# Redesigning a three-helix minibinder for a DUF3284 domain-containing protein

The target is a DUF3284 domain-containing protein from Lactovum miscens, and the sequence used may be one domain of it.

Target sequence: MKFKKTINAPQQYIFDKVIESVLFDIERSINRKLNAKVLQGFEYQKVISGRDASTIKIDEVTIPSVYAFSTETPTGYYTTRWEFKNVSEAQTEIFINESMKAKSLMQVTNNFIMRAFMQQAKKRSMQAMLDKMVESYKKGGA

Starting design, the first reference: DDDDDDDDEEEIGEILFSLFELVLNFIEKNDDIDLVREIVSIFVDAVKDLFRAAGADDDDAEDFERFFVHSFDFQFDIFIYLKVKEVRRRRR

Predicted complex (target, then binder):
Amino acid sequence: MKFKKTINAPQQYIFDKVIESVLFDIERSINRKLNAKVLQGFEYQKVISGRDASTIKIDEVTIPSVYAFSTETPTGYYTTRWEFKNVSEAQTEIFINESMKAKSLMQVTNNFIMRAFMQQAKKRSMQAMLDKMVESYKKGGA
Amino acid sequence: DDDDDDDDEEEIGEILFSLFELVLNFIEKNDDIDLVREIVSIFVDAVKDLFRAAGADDDDAEDFERFFVHSFDFQFDIFIYLKVKEVRRRRR
């Protein structure tokens, strides 16, 4: 899934909020305080749904332009990469690429209409998240 | 009779987004971060159930479900962090 949007907040602010949320989650999950400079390459286990732990790997942290991470499960591997580019002093273009890799080859069930509607719902949720980040910037300032 | 076969699949997508919006509204209105996290966990479990209700019991559907969970978990981590910051700002 690829998603691109220009939003009305500075690149550094948006990037910082993403990284701060990651550091906050790591501290909550494993009681370790890290900083952005040691984040790339870090791996930790997190319970995301039910009782099964997933391995989170911080694949890339290029300040302030790239954040990427992956989730590994027993059956698959799922990756998210965010790229941030200033369009102007107060506007940021965000490019999001999310992908999946199954660990085993299986017969593919082609329910592409269901997948299309679920992907559309995911894109709407991404937009809602970005709107909230912009709203947070305007309330609190830089 | 109405032609409703396309509407059933469109309806599942709308249900997913409606549940997501309910969770966002809950996060907005509630300062108890531990309770917010529990509600987010319930939403994640509901995504699982929604895929199963749509007849997605094979390995490809499970991979697609986990792909959604991977994405939503990251999105909610951001929402929760922004809420924590808002709560801390109001208590200063």
């Amino acid at each position: 899934m690829k998603f691109k949007k220009t939003i009305n907040a500075p690149q550094q602010y948006i990037f910082d909020k993403v990284i701060e949320s990651v550091l906050f989650d790591i501290e909550r999950s494993i009681n370790r305080k890290l900083n952005a400079k040691v984040l790339q390459g870090f791996e930790y286990q997190k319970v995301i749904s039910g009782r099964d732990a997933s391995t989170i790997k911080i694949d890339e942290v290029t300040i302030p332009s790239v954040y990427a991470f992956s989730t590994e499960t027993p059956t698959g591997y799922y990756t998210t990469r965010w790229e941030f580019k200033n369009v102007s002093e107060a506007q940021t273009e965000i490019f999001i690429n999310e992908s999946m890799k199954a660990k085993s080859l299986m017969q593919v069930t082609n329910n592409f209409i269901m997948r299309a509607f679920m992907q559309q719902a995911k894109k709407r949720s991404m937009q809602a998240m970005l709107d909230k980040m912009v709203e947070s910037y305007k309330k609190g300032g830089a | 009779d109405d032609d409703d076969d396309d509407d059933d699949e469109e309806e599942i997508g709308e249900i997913l987004f409606s549940l997501f919006e309910l969770v966002l509204n809950f996060i907005e209105k509630n300062d108890d971060i531990d309770l917010v996290r529990e509600i987010v966990s319930i939403f994640v479990d509901a995504v699982k159930d929604l895929f199963r209700a749509a007849g997605a019991d094979d390995d490809d559907a499970e991979d697609f479900e986990r792909f959604f969970v991977h994405s939503f978990d990251f999105q909610f981590d951001i929402f929760i962090y922004l809420k924590v910051k808002e709560v801390r700002r109001r208590r200063r």

Every structure and every change in binding described here was computed; none was measured.

## E28M + I78A

With E28M + I78A swapped in, the binder ended up far weaker by prediction, so the starting design remained the reference. On helix 1, E28 had formed a salt bridge with the target's K132, though close to the like-charged E135; M28 only grazed A128. On helix 3, I78 had rested against M129 and M133, and A78 kept only M129. The modelled pose also shifted. Alanine's smaller side chain probably covered less of the methionine surface, but the two changes were not separated.

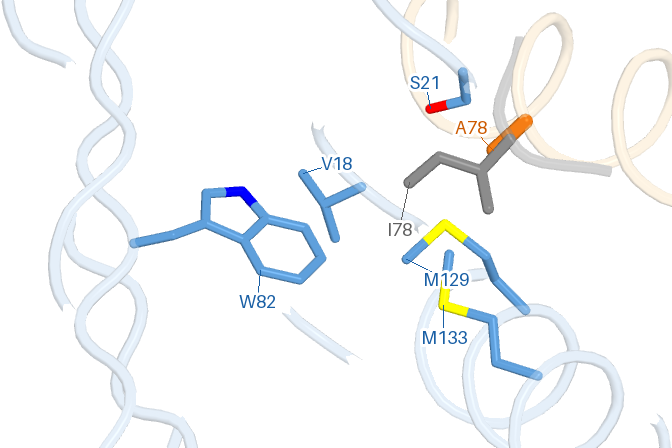
Close-up of I78A, with the old side chain in gray, the new one in orange, and target residues V18, S21, W82, M129 and M133 in blue. Each close-up shows one of several predicted models, with close polar atoms joined by dashes; the text counts only contacts that most of the models share.

## E10W + F67W

The predicted affinity of the E10W + F67W variant for the target decreased, and the reference stayed as it was. E10, on helix 1, had lain against the target's F117, whereas W10 held no lasting contact. On helix 3, F67 had touched Y78, E98, S99 and M100. W67 kept Y78 and reached M1, M118 and K122 instead, as the whole pose moved. Tryptophan's bulk may have been hard to fit at position 67, though the contacts cannot say which change mattered more.

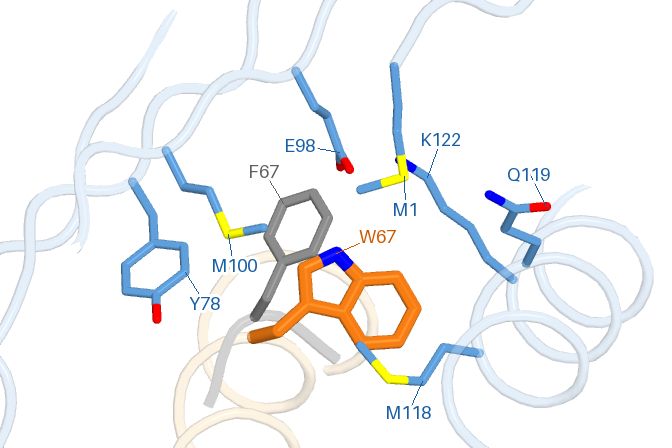
Close-up of F67W, showing target residues M1, Y78, E98, M100, M118, Q119 and K122.

## F17Y + D73S + Y81V

The modelled interaction between the target and the F17Y + D73S + Y81V variant suffered badly, and this design was not carried forward. Y17 on helix 1 traded R124 for Q120. On helix 3, S73 replaced a salt bridge to K46 with a hydrogen bond and lost I48, while V81 still touched E20, S21 and F24 but no longer hydrogen-bonded to E20. Valine has no hydroxyl to make that bond. The pose shifted too, so the blame cannot be divided among the three.

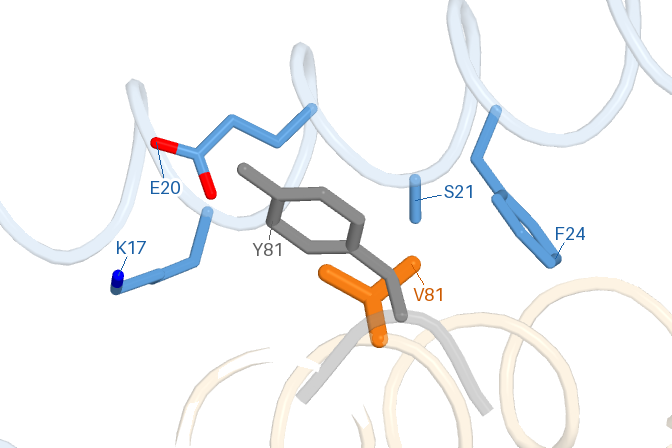
Close-up of Y81V, showing target residues K17, E20, S21 and F24.

## E9A + E10R + I12L

The design with E9A + E10R + I12L was predicted to bind more strongly than the reference, and it became the new reference. All three changes sit near the start of helix 1. E9 had rested against the target's I113, and A9 touched both I113 and M114. R10 stayed on F117, as E10 had. L12 gave up M114 for slight contact with M118. Taking an acidic side chain away from the greasy I113 and M114 may have helped, but the three changes were made together.

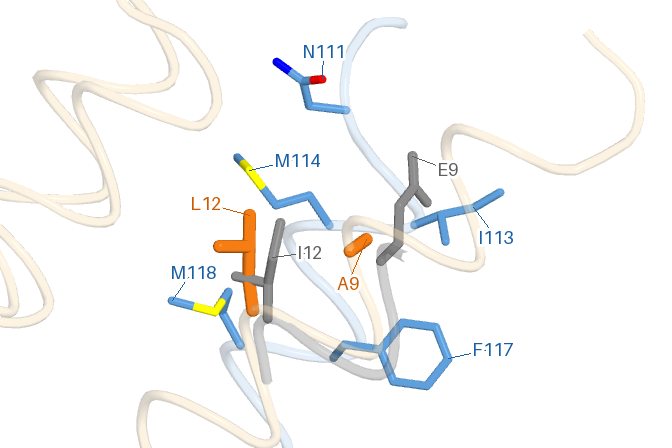
Close-up of E9A and I12L, showing target residues N111, I113, M114, F117 and M118.

## F51V + D73E

With F51V + D73E swapped in, the binder came out weaker in the predictions, and the reference was kept. On helix 2, F51 had covered the target's M118; the smaller V51 met M114 instead. On helix 3, E73 preserved the salt bridge with K46 but lost contact with I48. Elsewhere, E14 lost its salt bridge with R124. Glutamate's extra length may have cost the fit beside I48, although F51V could equally have contributed.

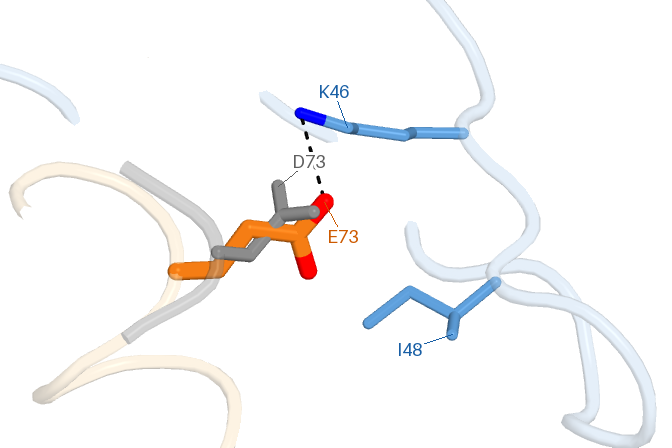
Close-up of D73E, showing target residues K46 and I48.

## L12N + R52N + E65K

The L12N + R52N + E65K variant's computed affinity for the target decreased, leaving the reference unchanged. N12, on helix 1, met M114, where L12 had only brushed M118. Position 52, on helix 2, had no lasting contact either way. On helix 3, E65 had formed a salt bridge with the target's R51, and K65 lost it. That loss is what one would expect of a positive side chain facing an arginine, but its share of the outcome is unknown.

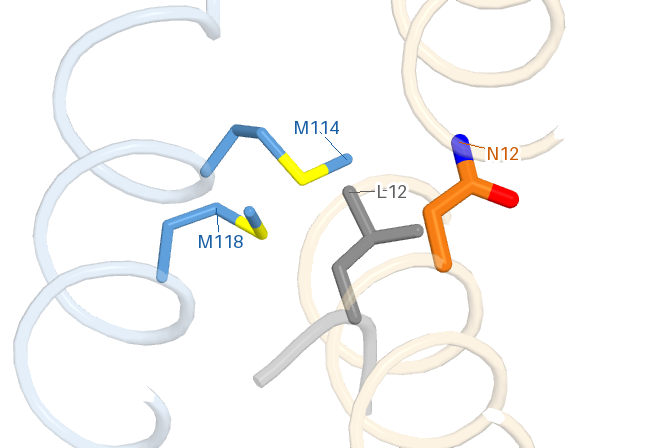
Close-up of L12N, showing target residues M114 and M118.

## L12F + E65M + D73W

The predicted interaction between the target and the L12F + E65M + D73W variant suffered, and the reference held. F12 reached both M114 and M118, more than L12 had. W73 lay against K46, I48, I56 and F69, but the salt bridge from D73 to K46 was gone, as was the one from E65 to R51. The added contacts did not bring stronger predicted binding. Lost charge pairing is a plausible reason, though not a proven one.

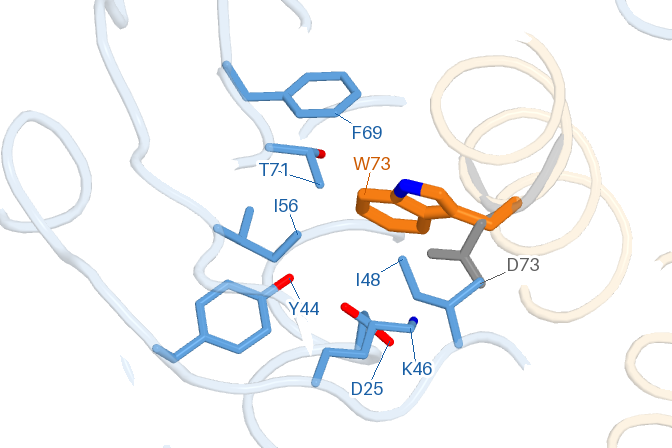
Close-up of D73W, showing target residues D25, Y44, K46, I48, I56, F69 and T71.

## F67K + F68V + R89Y

The design with F67K + F68V + R89Y was predicted to bind more weakly than the reference, and it was set aside. All three positions are on helix 3. K67 kept Y78 and M100 but lost E98 and S99. V68 kept M118 but lost Q119 and K122, probably because valine is smaller than phenylalanine. R89 had only grazed G140, and Y89 held nothing steadily. On helix 2, D45 also lost its hydrogen bond to S49.

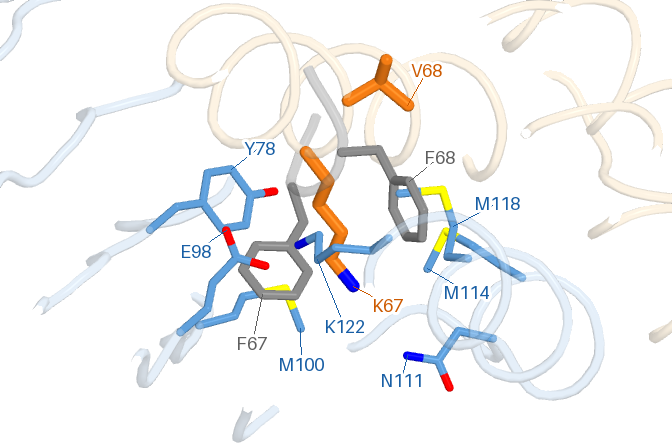
Close-up of F67K and F68V, showing target residues Y78, E98, M100, N111, M114, M118 and K122.

## D6V + R37H

With D6V + R37H swapped in, the binder ended up stronger by prediction and became the new reference. D6, on helix 1, had touched the target's I113; V6 touched I113 and F117. On helix 2, R37 had rested against the target's R28 despite the like charge, while H37 stayed there and added a hydrogen bond. Both changes suit their surroundings better on charge, which may explain the gain, but neither was tried alone.

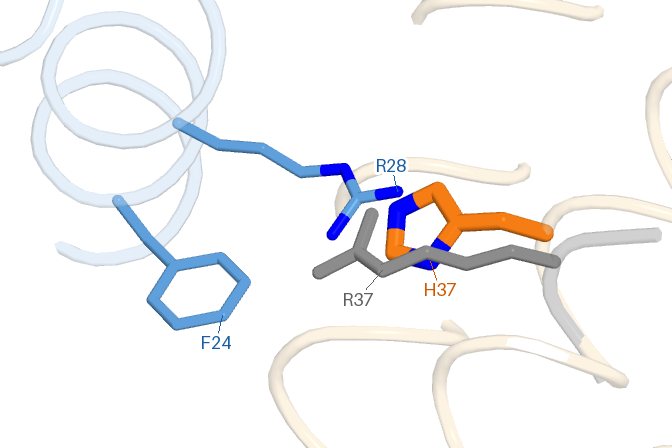
Close-up of R37H, showing target residues F24 and R28.

## F17L + R66D

The F17L + R66D variant's predicted affinity for the target decreased sharply, so the reference stood. On helix 3, R66 had formed a salt bridge with the target's D52 and lain against T73 and Y78. D66 made hydrogen bonds to T73, T75 and Y78, but its negative charge could not pair with D52. L17 moved from R124 to F117, Q120 and A121. The pose shifted, and A9 lost M114 and F117. The lost charge pair may have contributed.

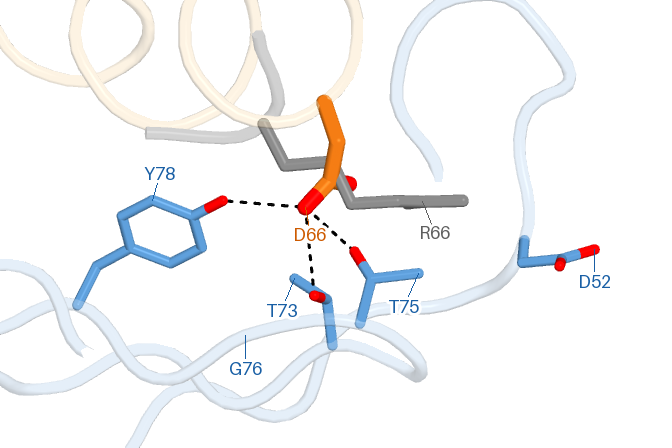
Close-up of R66D, showing target residues D52, T73, T75, G76 and Y78.

## L24V + D63A + F67S

The modelled interaction between the target and the L24V + D63A + F67S variant benefited, and this design became the new reference. V24, on helix 1, lost a slight contact with A128. On helix 3, D63 had hydrogen-bonded to T75 and S104 and touched A102; A63 met only M100. S67 kept Y78, gave up E98, S99 and M100, and gained a hydrogen bond to K122. On balance these sites lost contacts, so the contacts do not clearly explain the gain.

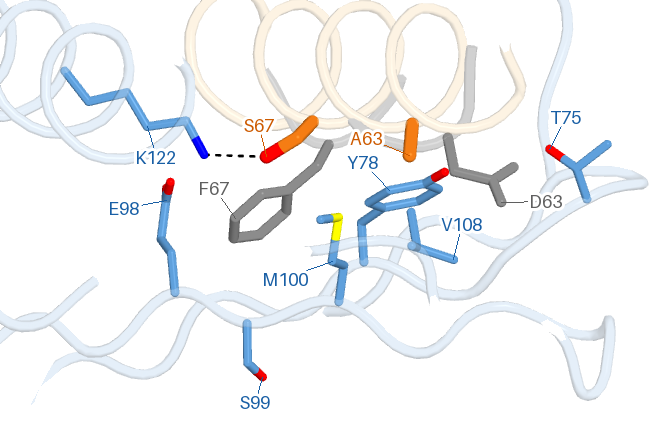
Close-up of F67S and D63A, showing target residues T75, Y78, E98, S99, M100, V108 and K122.

## L16R + F20L + I80N

The design with L16R + F20L + I80N was predicted to bind far more weakly than the reference, which was retained. On helix 1, L16 had covered the target's M118, but R16 lay against F117; L20 met A121 rather than S125. N80, on helix 3, made only slight contacts, as I80 had. The pose shifted, and V6 and A9 lost contacts with it. Putting a charge where leucine had met methionine is a likely problem, though not an isolated one.

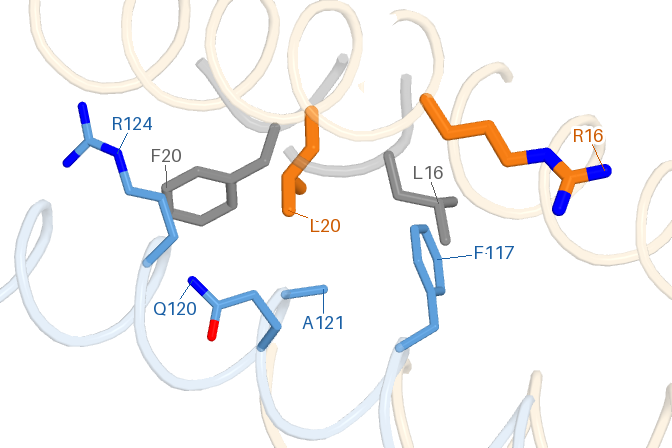
Close-up of F20L and L16R, with the old binder laid onto the new pose, showing target residues F117, Q120, A121 and R124.

## D34E + F72L + D73Y

With D34E + F72L + D73Y swapped in, the binder was weaker by prediction, and the reference remained. On helix 2, E34 kept the salt bridge with the target's R28. On helix 3, L72 only skimmed S125, where F72 had rested firmly, and Y73 kept I48 but lost the salt bridge with K46. Tyrosine carries no negative charge to pair with that lysine, a plausible but unisolated cause.

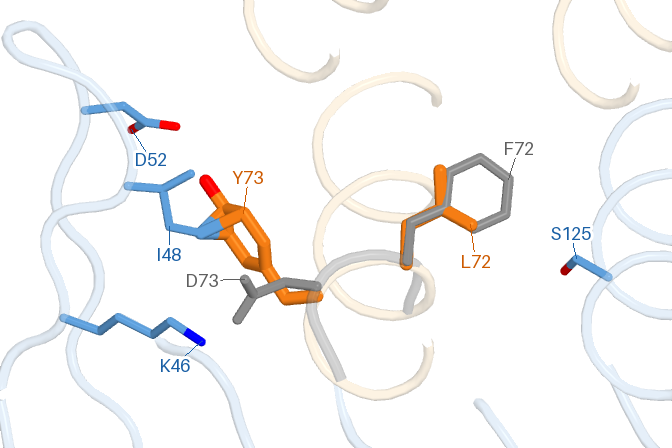
Close-up of D73Y and F72L, showing target residues K46, I48, D52 and S125.

## F64E + H70L

The F64E + H70L variant's computed affinity for the target decreased, and the reference was unchanged. Both positions are on helix 3. F64 had covered M114, R115 and M118, while E64 made only slight contacts there. H70 had hydrogen-bonded to T71, T80 and the backbone of Y78; L70 touched I48, T71 and Y78 without any such bond. Leucine's side chain cannot hydrogen-bond, which may account for part of the loss.

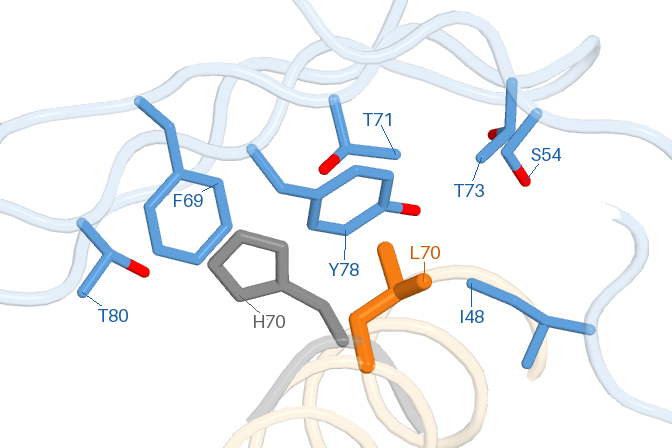
Close-up of H70L, showing target residues I48, S54, F69, T71, T73, Y78 and T80.

## F17L + D60E + A61N

The interaction between the target and the F17L + D60E + A61N variant was predicted to be essentially unaffected, and the reference was kept. L17 held the same contacts as F17, with R124 and S125. On helix 3, E60 gained a salt bridge with the target's R115, and N61 gained hydrogen bonds to N111 and R115. These extra polar contacts brought no predicted gain, and the contacts do not show why.

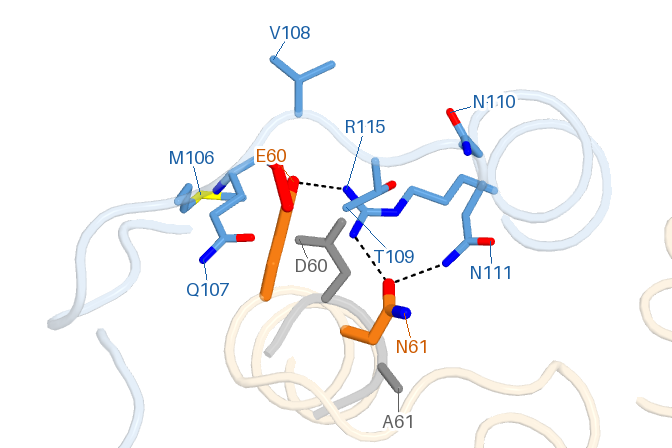
Close-up of D60E and A61N, showing target residues M106, Q107, V108, T109, N110, N111 and R115.

## F20L + L82H

The design with F20L + L82H was predicted to bind far more weakly than the reference, and it went no further. L20, on helix 1, still touched S125. On helix 3, L82 had lain against K17, K132, M133 and S136, whereas H82 kept only S136. Histidine is more polar than leucine and probably suits M133 less well. V6 and A9 also lost contacts, and F20L may have played a part.

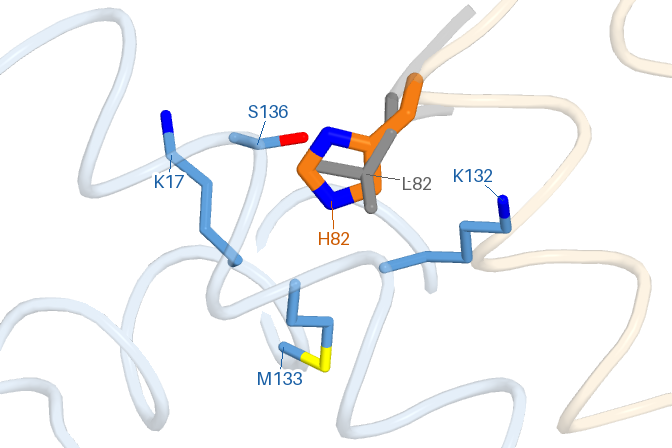
Close-up of L82H, showing target residues K17, K132, M133 and S136.

## F17E + L82N + R88V

With F17E + L82N + R88V swapped in, the binder ended up far weaker by prediction, and the reference stayed in place. E17 gained a salt bridge with the target's R124 and touched A121, yet N82 only grazed K17 and S136, losing K132 and M133. V88 lost a slight contact with F24. The shorter, polar asparagine probably covered this patch poorly, though three changes were made at once.

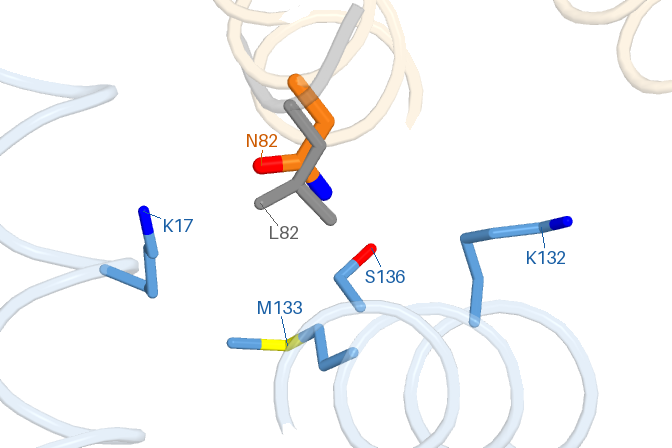
Close-up of L82N, showing target residues K17, K132, M133 and S136.

## K48R + F79L

The K48R + F79L variant's predicted affinity for the target was maintained, and the reference was not replaced. On helix 2, K48 had formed a salt bridge with the target's D52; R48 lost it and sat near the like-charged R51. On helix 3, L79 kept F79's contacts with M129 and K132. Leucine is also greasy, which may be why those contacts survived.

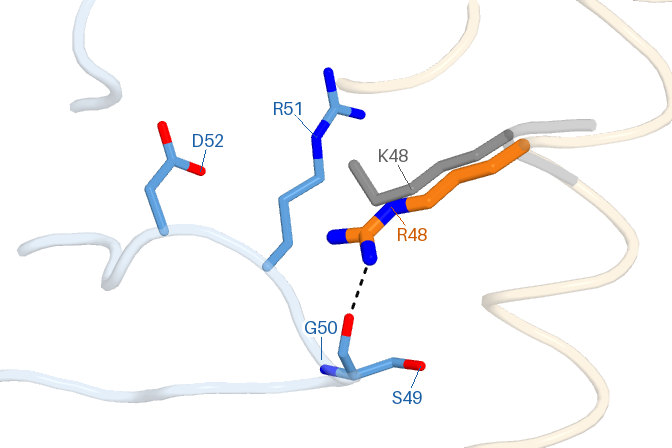
Close-up of K48R, showing target residues S49, G50, R51 and D52.

## The overall best

The best design was the one that introduced L24V + D63A + F67S, on top of E9A + E10R + I12L and D6V + R37H. It was predicted to bind far more strongly than the starting design.

Final design: DDDDDVDDARELGEILFSLFELVVNFIEKNDDIDLVHEIVSIFVDAVKDLFRAAGADDDDAEAFERSFVHSFDFQFDIFIYLKVKEVRRRRR

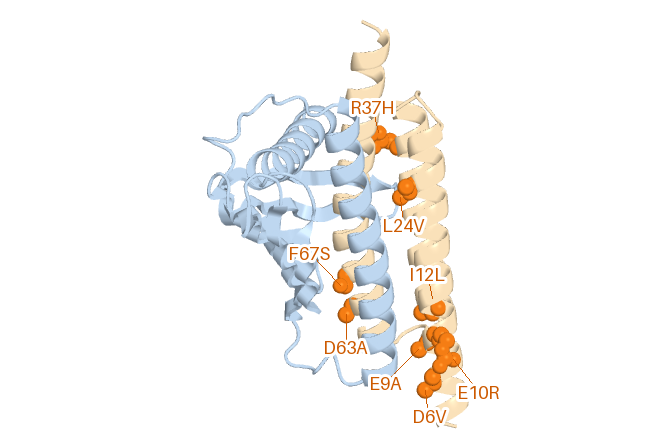
The whole final complex, with the target in pale blue, the binder in pale orange, and the side chains that differ from the start as orange spheres.

## What this target wants from a binder

The predictions favor a helix 3 that mixes greasy and polar side chains. L82 should stay greasy against K17, K132 and M133: histidine and asparagine there both appeared in far weaker designs. I78, beside W82, M129 and M133, also looks worth keeping. D73 paired with K46 while touching I48, and none of serine, glutamate, tryptophan or tyrosine kept both; all four came in weaker designs. H70 and Y81 are best kept for their hydrogen bonds. Position 67 accepted serine in an improved design, while tryptophan and lysine came with losses.

On helix 1, small or greasy side chains at 6 and 9 suit I113, M114 and F117. Leucine at 20 appeared twice in far weaker designs, so phenylalanine is the safer choice. Position 17 is less clear, since leucine came with both a large loss and no change. On helix 2, D34 and H37 serve R28, and D45 serves S49.

The predictions advise against charge at 16 or 64, where the binder meets methionines, and against reversing R66 opposite D52. Most of these changes were made in company, so each lesson is a lead to test singly.